# Varying a minibinder against a NifU N-terminal domain protein

The target is the NIF system FeS cluster assembly NifU N-terminal domain-containing protein from Gammaproteobacteria.

Target sequence: MFNNIIIDNFCNPDCQGTLSSPAIKLALGNPVCGDKVDIDLTLDSQGRVNNACFRAWGCTASLAMSNQFCRHVKGKTLEELNALSPEGIDALLGELEPAQQHCLDMLHKLFEQLKGKI

Starting binder: PPTPKEQKEIANAISKKLLLVADRMEKQQDKYGKISKETEKELKEVLEEAVEKLTKQQMDDLRERYAYYIRKLPLFRRIFMKKWRKKQ

Predicted complex (target, then binder):
């Protein structure tokens, strides 16, 4: 069963799209299993995420996770995002069913990629 | 006629109903190998509301959003695509 975080992000994916000149691009995917996530970020002059968009292909939880990631990073500096604890990252998706744990692993990998861009 | 904001809220509400029905169908298919008549009726009702209330673009957005279920569940695909074609 989907929790309310997953439902809202899947049904109202306000960050879906692409950006024309992203400062940062993140990408995860396993073409064999069909899950793929592309993230575009822009930064303002202060190093704060100004806009974030995603395209995702895969299950409901992966799409919802991608939108939630984009919502969360907007308005934050890369330093703030890098300081988020593993427990803080887990909390972004709420309580997940075992079948949904794959999208949490993907979320952690997105934060790892973001850290590598600093 | 609904404002752009109201139209978006209508689409979001229908998408939520559709997600809950789609999830139930998937679980029934996985556990029992069949979909209940009650769940099939609920899907038809949600999609009839979608045809009535959504724009063509919003219906196209639902098709893209729900591609996973369209690929996985033959009954979902048959009913969804019948309603989608009516909107075209």
């Amino acid at each position: 069963m989907f929790n309310n975080i997953i439902i809202d992000n899947f049904c109202n994916p306000d960050c879906q799209g692409t950006l024309s000149s992203p400062a940062i691009k993140l990408a995860l995917g396993n073409p064999v299993c069909g899950d793929k996530v592309d993230i575009d970020l822009t930064l303002d002059s202060q190093g704060r995420v100004n806009n974030a968009c995603f395209r995702a292909w895969g299950c409901t939880a992966s799409l919802a996770m991608s939108n939630q990631f984009c919502r969360h990073v907007k308005g934050k500096t890369l330093e703030e995002l890098n300081a988020l604890s593993p427990e803080g990252i887990d909390a972004l998706l709420g309580e997940l069913e075992p079948a949904q744990q794959h999208c949490l692993d993907m979320l952690h990998k997105l934060f790892e990629q973001l850290k590598g861009k600093i | 006629p609904p404002t752009p904001k109201e139209q978006k809220e209508i689409a979001n509400a229908i998408s939520k109903k559709l997600l809950l029905v789609a999830d139930r169908m998937e679980k029934q298919q996985d556990k029992y190998g069949k979909i209940s008549k009650e769940t099939e009726k609920e899907l038809k009702e949600v999609l009839e509301e979608a045809v009535e209330k959504l724009t063509k673009q919003q219906m196209d957005d639902l098709r893209e959003r729900y591609a996973y279920y369209i690929r996985k569940l033959p009954l979902f695909r048959r009913i969804f695509m019948k309603k989608w074609r009516k909107k075209q």

All structures and binding outcomes here are computed predictions, untested by experiment.

## 1. Asp23Leu

Asp23, on the binder's first helix, rests against target Phe2. With leucine in its place, predicted affinity decreases, and the starting design remains the baseline. Leu23 still meets Phe2, but binder Leu19 loses target Phe2 and Thr60, and the hydrogen bond between the two chains' Asn12 residues disappears. The mutation seems to unsettle nearby packing.

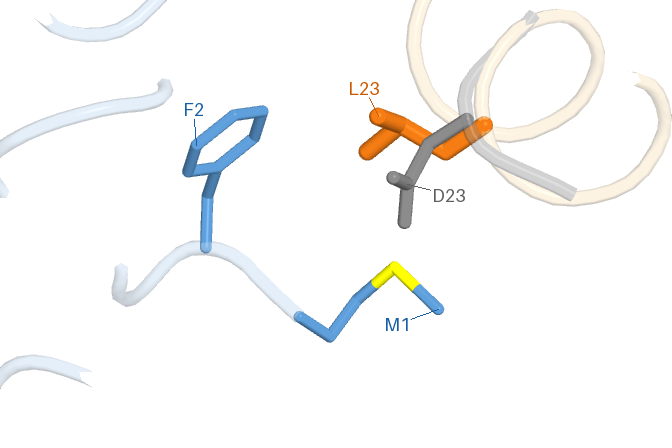
Asp23Leu, with the old side chain gray, the new one orange, and target Met1 and Phe2 blue. Throughout, dashed lines are the polar contacts of just the one model drawn; the discussion ignores those that don't recur across predictions.

## 2. Asn12Ile

Binder Asn12, also on helix 1, touches and hydrogen-bonds to Asn12 in a target loop. Isoleucine here increases predicted affinity greatly, making this design the baseline. Ile12 keeps the contact without the hydrogen bond. A compact, branched, nonpolar side chain may fit more snugly and cost less to strip of water.

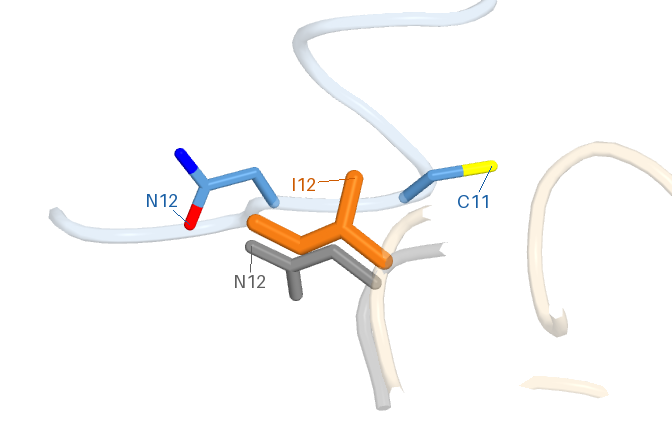
Asn12Ile beside target Cys11 and Asn12.

## 3. Lys8Asp and Leu19Tyr

On helix 1, Lys8 only grazes target Asn12, whereas Leu19 nestles among target Phe2, Ile7, Phe10, Cys11 and Thr60. Predicted affinity decreases sharply, and neither mutation is kept. No reliable binding arrangement emerges. Tyrosine may be too large and polar for that mostly hydrophobic pocket, though Asp8 could contribute.

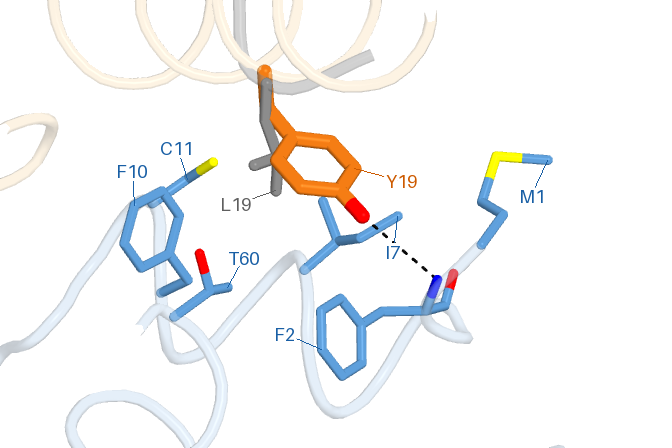
Leu19Tyr among target Phe2, Ile7, Phe10, Cys11 and Thr60.

## 4. Ile12Met and Asp23Leu

In the baseline, Ile12 contacts target Asn12 and Asp23 contacts target Phe2. Replacing both brings a large decrease in predicted affinity, so the baseline stands. The new residues keep those partners, but binder Leu19 again loses target Phe2 and Thr60, as with Asp23Leu alone. Methionine's flexibility may add a cost.

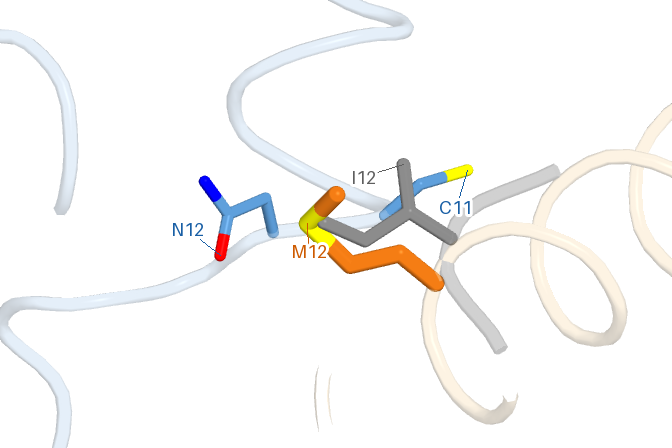
Ile12Met next to target Cys11 and Asn12.

## 5. Leu19Val and Arg65Asp

Binder Leu19 fills the hydrophobic pocket, while Arg65, on helix 3, lies against target Phe10 and Pro13. Predicted affinity falls steeply, and the pair is dropped. The binder sits differently: Val19 reaches only target Phe2, and Asp65 meets target Cys59 and Thr60, hydrogen-bonding to the latter's side chain and backbone. Shortening both residues probably removes support for the original arrangement.

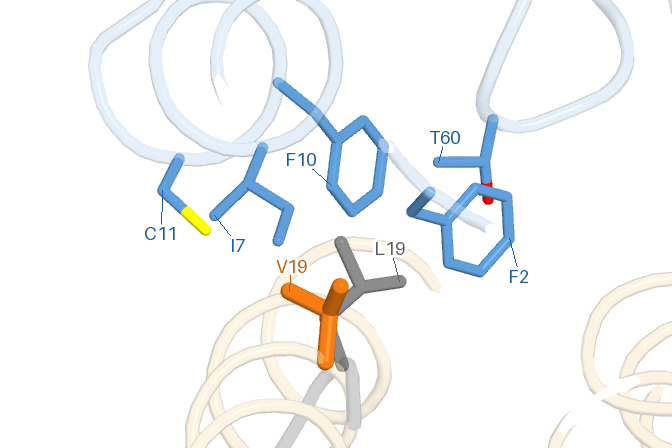
Leu19Val with target Phe2, Ile7, Phe10, Cys11 and Thr60.

## 6. Lys16Ile and Leu19Phe

Binder Lys16 lies across target Ile7 and Cys11, a helical turn from Leu19 in its pocket. This design shows a large decrease in predicted affinity and is set aside. Ile16 retains only Cys11, while Phe19 touches everything leucine did. The ring may fit those neighbours poorly, or the loss of lysine's reach and charge may matter.

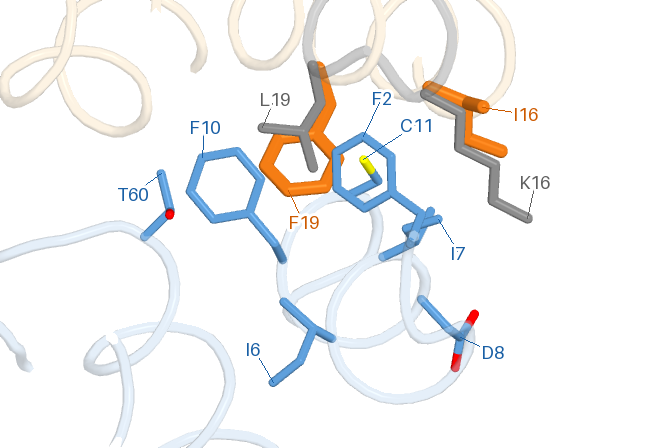
Leu19Phe and Lys16Ile near target Phe2, Ile7, Asp8, Phe10, Cys11 and Thr60.

## 7. Ile12His

Histidine replaces the binder isoleucine that leans on target Asn12. Predicted affinity decreases markedly, so Ile12 stays. His12 contacts target Cys11 instead, suggesting that a flat, polar ring cannot reproduce isoleucine's fit against the loop.

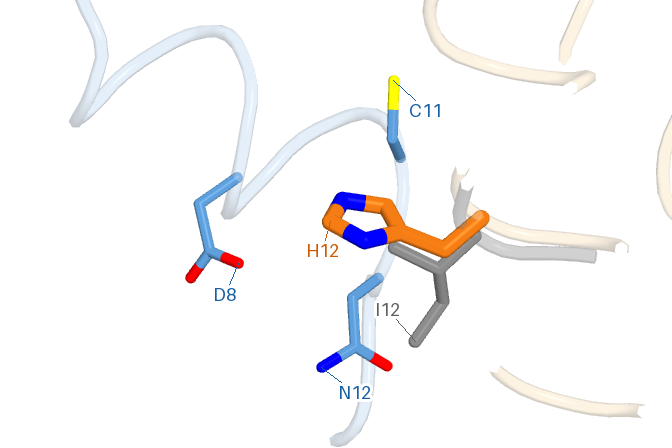
Ile12His with target Asp8, Cys11 and Asn12.

## 8. Leu19Ala

Here Leu19, in contact with target Phe2, Ile7, Phe10, Cys11 and Thr60, is mutated alone. The result is a large decrease in predicted affinity, and leucine is retained. Ala19 reaches only Phe10, and binder Leu20 picks up target Met1. A methyl group presumably leaves too much of the pocket empty.

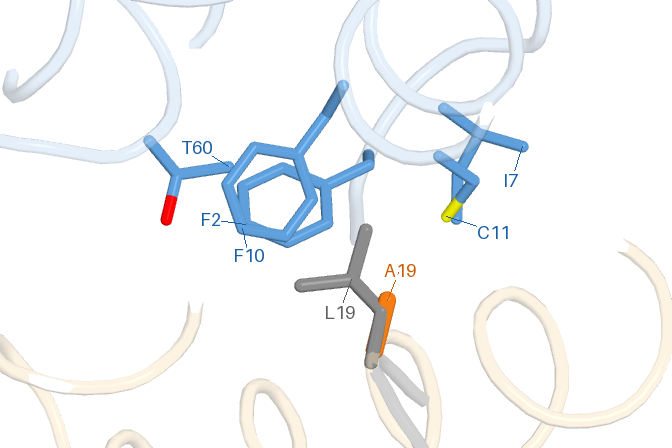
Leu19Ala amid target Phe2, Ile7, Phe10, Cys11 and Thr60.

## 9. Lys44Glu and Gln57Glu

Neither Lys44 on binder helix 2 nor Gln57 on helix 3 makes lasting contact with the target. Predicted affinity is essentially unchanged, and the baseline holds. The glutamates also find no partner, which probably explains why the added negative charge matters little.

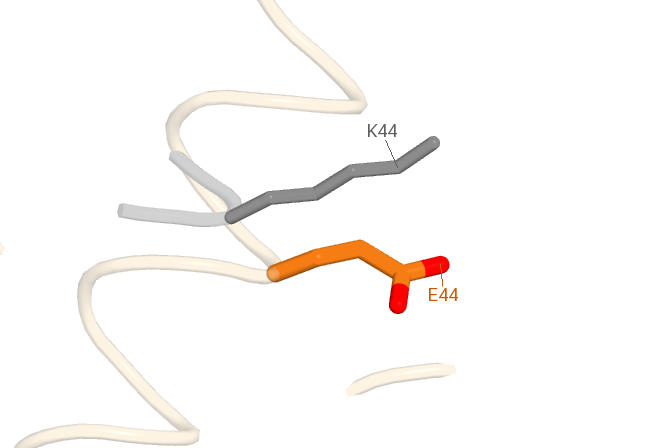
Lys44Glu, with no target residue near enough to draw.

## 10. Ile12Gln and Arg65Gln

Binder Ile12 sits against target Asn12, and Arg65 against target Phe10 and Pro13. With glutamine at both positions, predicted affinity decreases strongly, and neither is adopted. Gln12 touches and hydrogen-bonds to target Asn12, while Gln65 keeps Phe10 and bonds to its backbone but loses Pro13. Binder Lys16 also loses target Cys11. The new hydrogen bonds apparently fail to repay the lost packing.

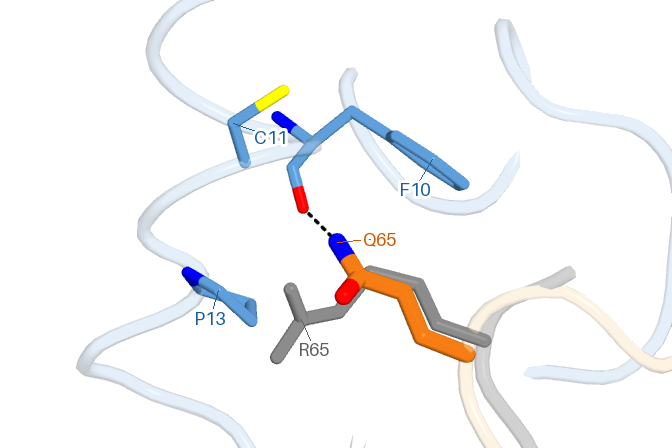
Arg65Gln beside target Phe10, Cys11 and Pro13.

## 11. Leu20His and Lys27Arg

Along binder helix 1, Leu20 brushes target Ile7, and Lys27 just reaches target Met1 and Glu97. Predicted affinity increases, and both mutations enter the baseline. His20 has no persistent target contact, while Arg27 forms a salt bridge with Glu97. That charge pairing could help, but this design cannot separate the two mutations.

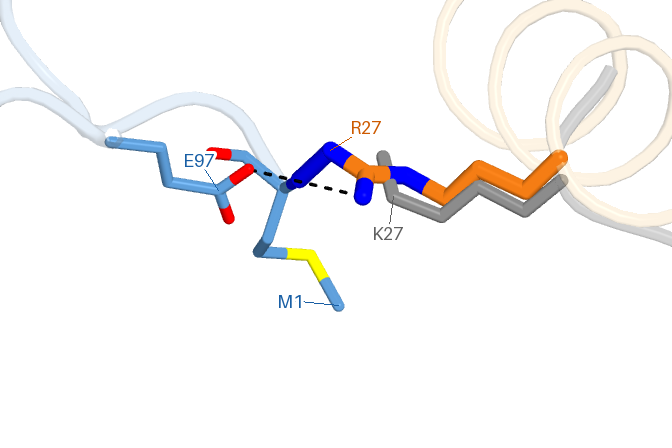
Lys27Arg with target Met1 and Glu97.

## 12. Leu19Pro and Tyr66Ile

Binder Leu19 occupies the pocket, and Tyr66 on helix 3 shares its contact with target Phe10. A steep decrease in predicted affinity follows, leaving the baseline in place. The binder can no longer be positioned with confidence. Proline likely disrupts helix 1, and removing the aromatic ring at 66 may compound this.

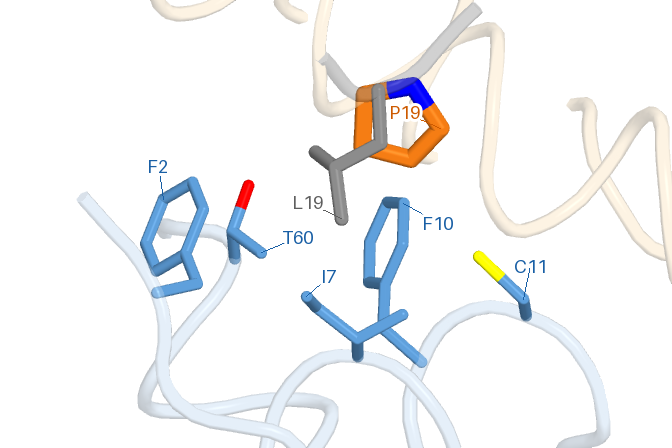
Leu19Pro, overlaid on the baseline's pose, with target Phe2, Ile7, Phe10, Cys11 and Thr60.

## 13. Arg27Lys

Binder Arg27, salt-bridged to target Glu97, returns to lysine while His20 remains. Predicted affinity holds about level, and the baseline keeps arginine. Lys27 only skims target Met1 and Glu97, so the bridge appears dispensable. That points toward Leu20His as a contributor in design 11, although its contacts do not explain why.

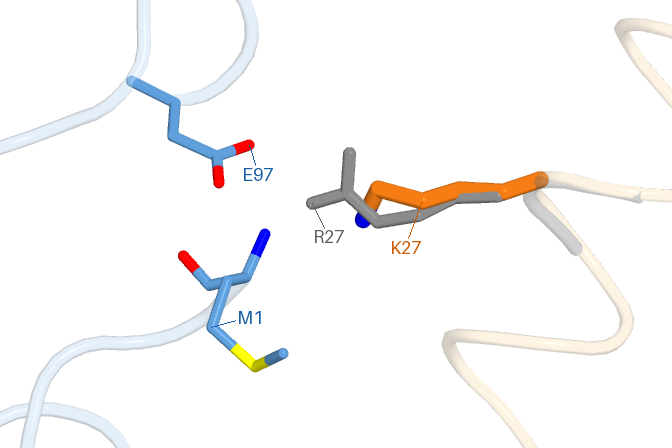
Arg27Lys near target Met1 and Glu97.

## 14. Lys83Tyr

Lys83, on binder helix 4, has no consistent partner on the target. Tyrosine leaves predicted affinity much the same and is not carried forward. It too makes no stable contact, so the position seems to lie outside the interface.

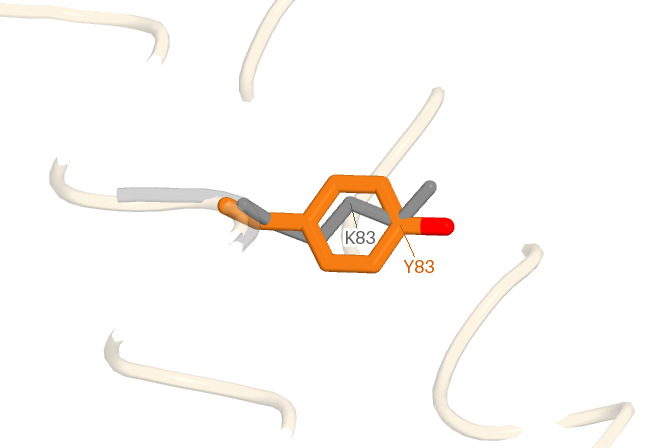
Lys83Tyr, with no target residue within drawing range.

## 15. Ser15Leu

Ser15, on binder helix 1, is tucked against target Cys11. Predicted affinity decreases substantially with leucine, so serine stays. Leu15 still touches Cys11, but binder Leu19 loses that contact, while Arg65 gains a hydrogen bond to target Gln16. The extra bulk probably keeps Leu19 from seating fully.

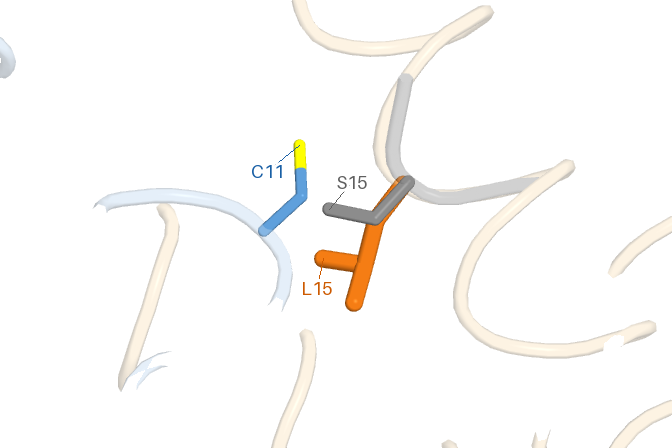
Ser15Leu against target Cys11.

## 16. Gln57Glu and Trp84Tyr

Binder Gln57 on helix 3 and Trp84 on helix 4 both lack sustained target contacts. There is no appreciable change in predicted affinity, and the baseline is kept. Neither replacement engages the target, and a new hydrogen bond from binder Arg65 to the backbone of target Phe10 brings no evident benefit.

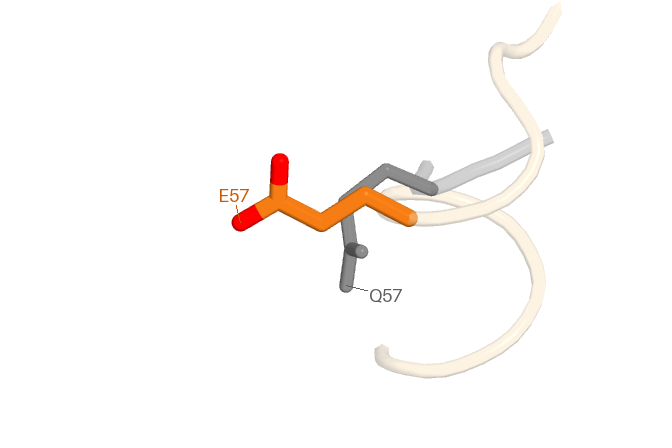
Gln57Glu, with no target residue close enough to show.

## What the predictions favor

The best is design 11, which carries Asn12Ile, Leu20His and Lys27Arg and has a confidently modelled interface, with far higher predicted affinity than the start.

Final binder: PPTPKEQKEIAIAISKKLLHVADRMERQQDKYGKISKETEKELKEVLEEAVEKLTKQQMDDLRERYAYYIRKLPLFRRIFMKKWRKKQ

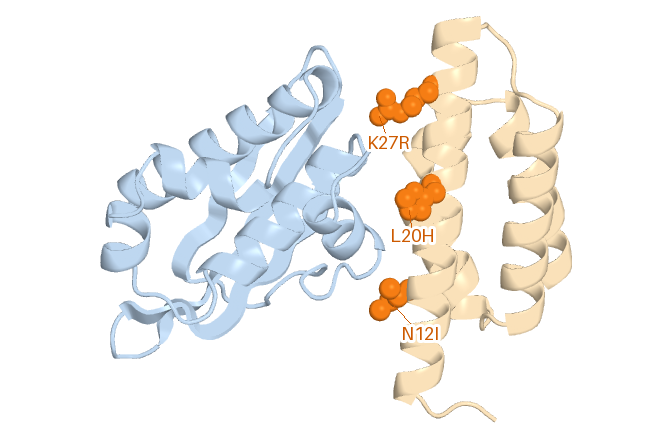
The final complex, with the target pale blue, the binder pale orange, and side chains that differ from the start as orange spheres.

The predictions favor closely fitted packing along binder helix 1: leucine at 19 in the pocket of target Phe2, Ile7, Phe10, Cys11 and Thr60, isoleucine at 12 against target Asn12, and a small residue at 15 against target Cys11. Aspartate is preferred to leucine at 23. In the final model, Lys16 spans target Ile7 and Cys11 and forms a salt bridge with target Asp8. With His20 present, arginine and lysine serve about equally at 27.

Binder helix 3 completes the interface, with Arg65 on target Phe10 and Pro13, Tyr66 on Phe10, Tyr68 on Cys59, and Tyr69 hydrogen-bonded to Thr60, though none of these is mutated alone.

The predictions argue against shrinking Leu19, enlarging Ser15, or trading packing for hydrogen bonds. Designs with an aromatic residue or proline at 19 also fare poorly, though each carries a second mutation. The mutations at 44, 57, 83 and 84, away from the target, make little difference.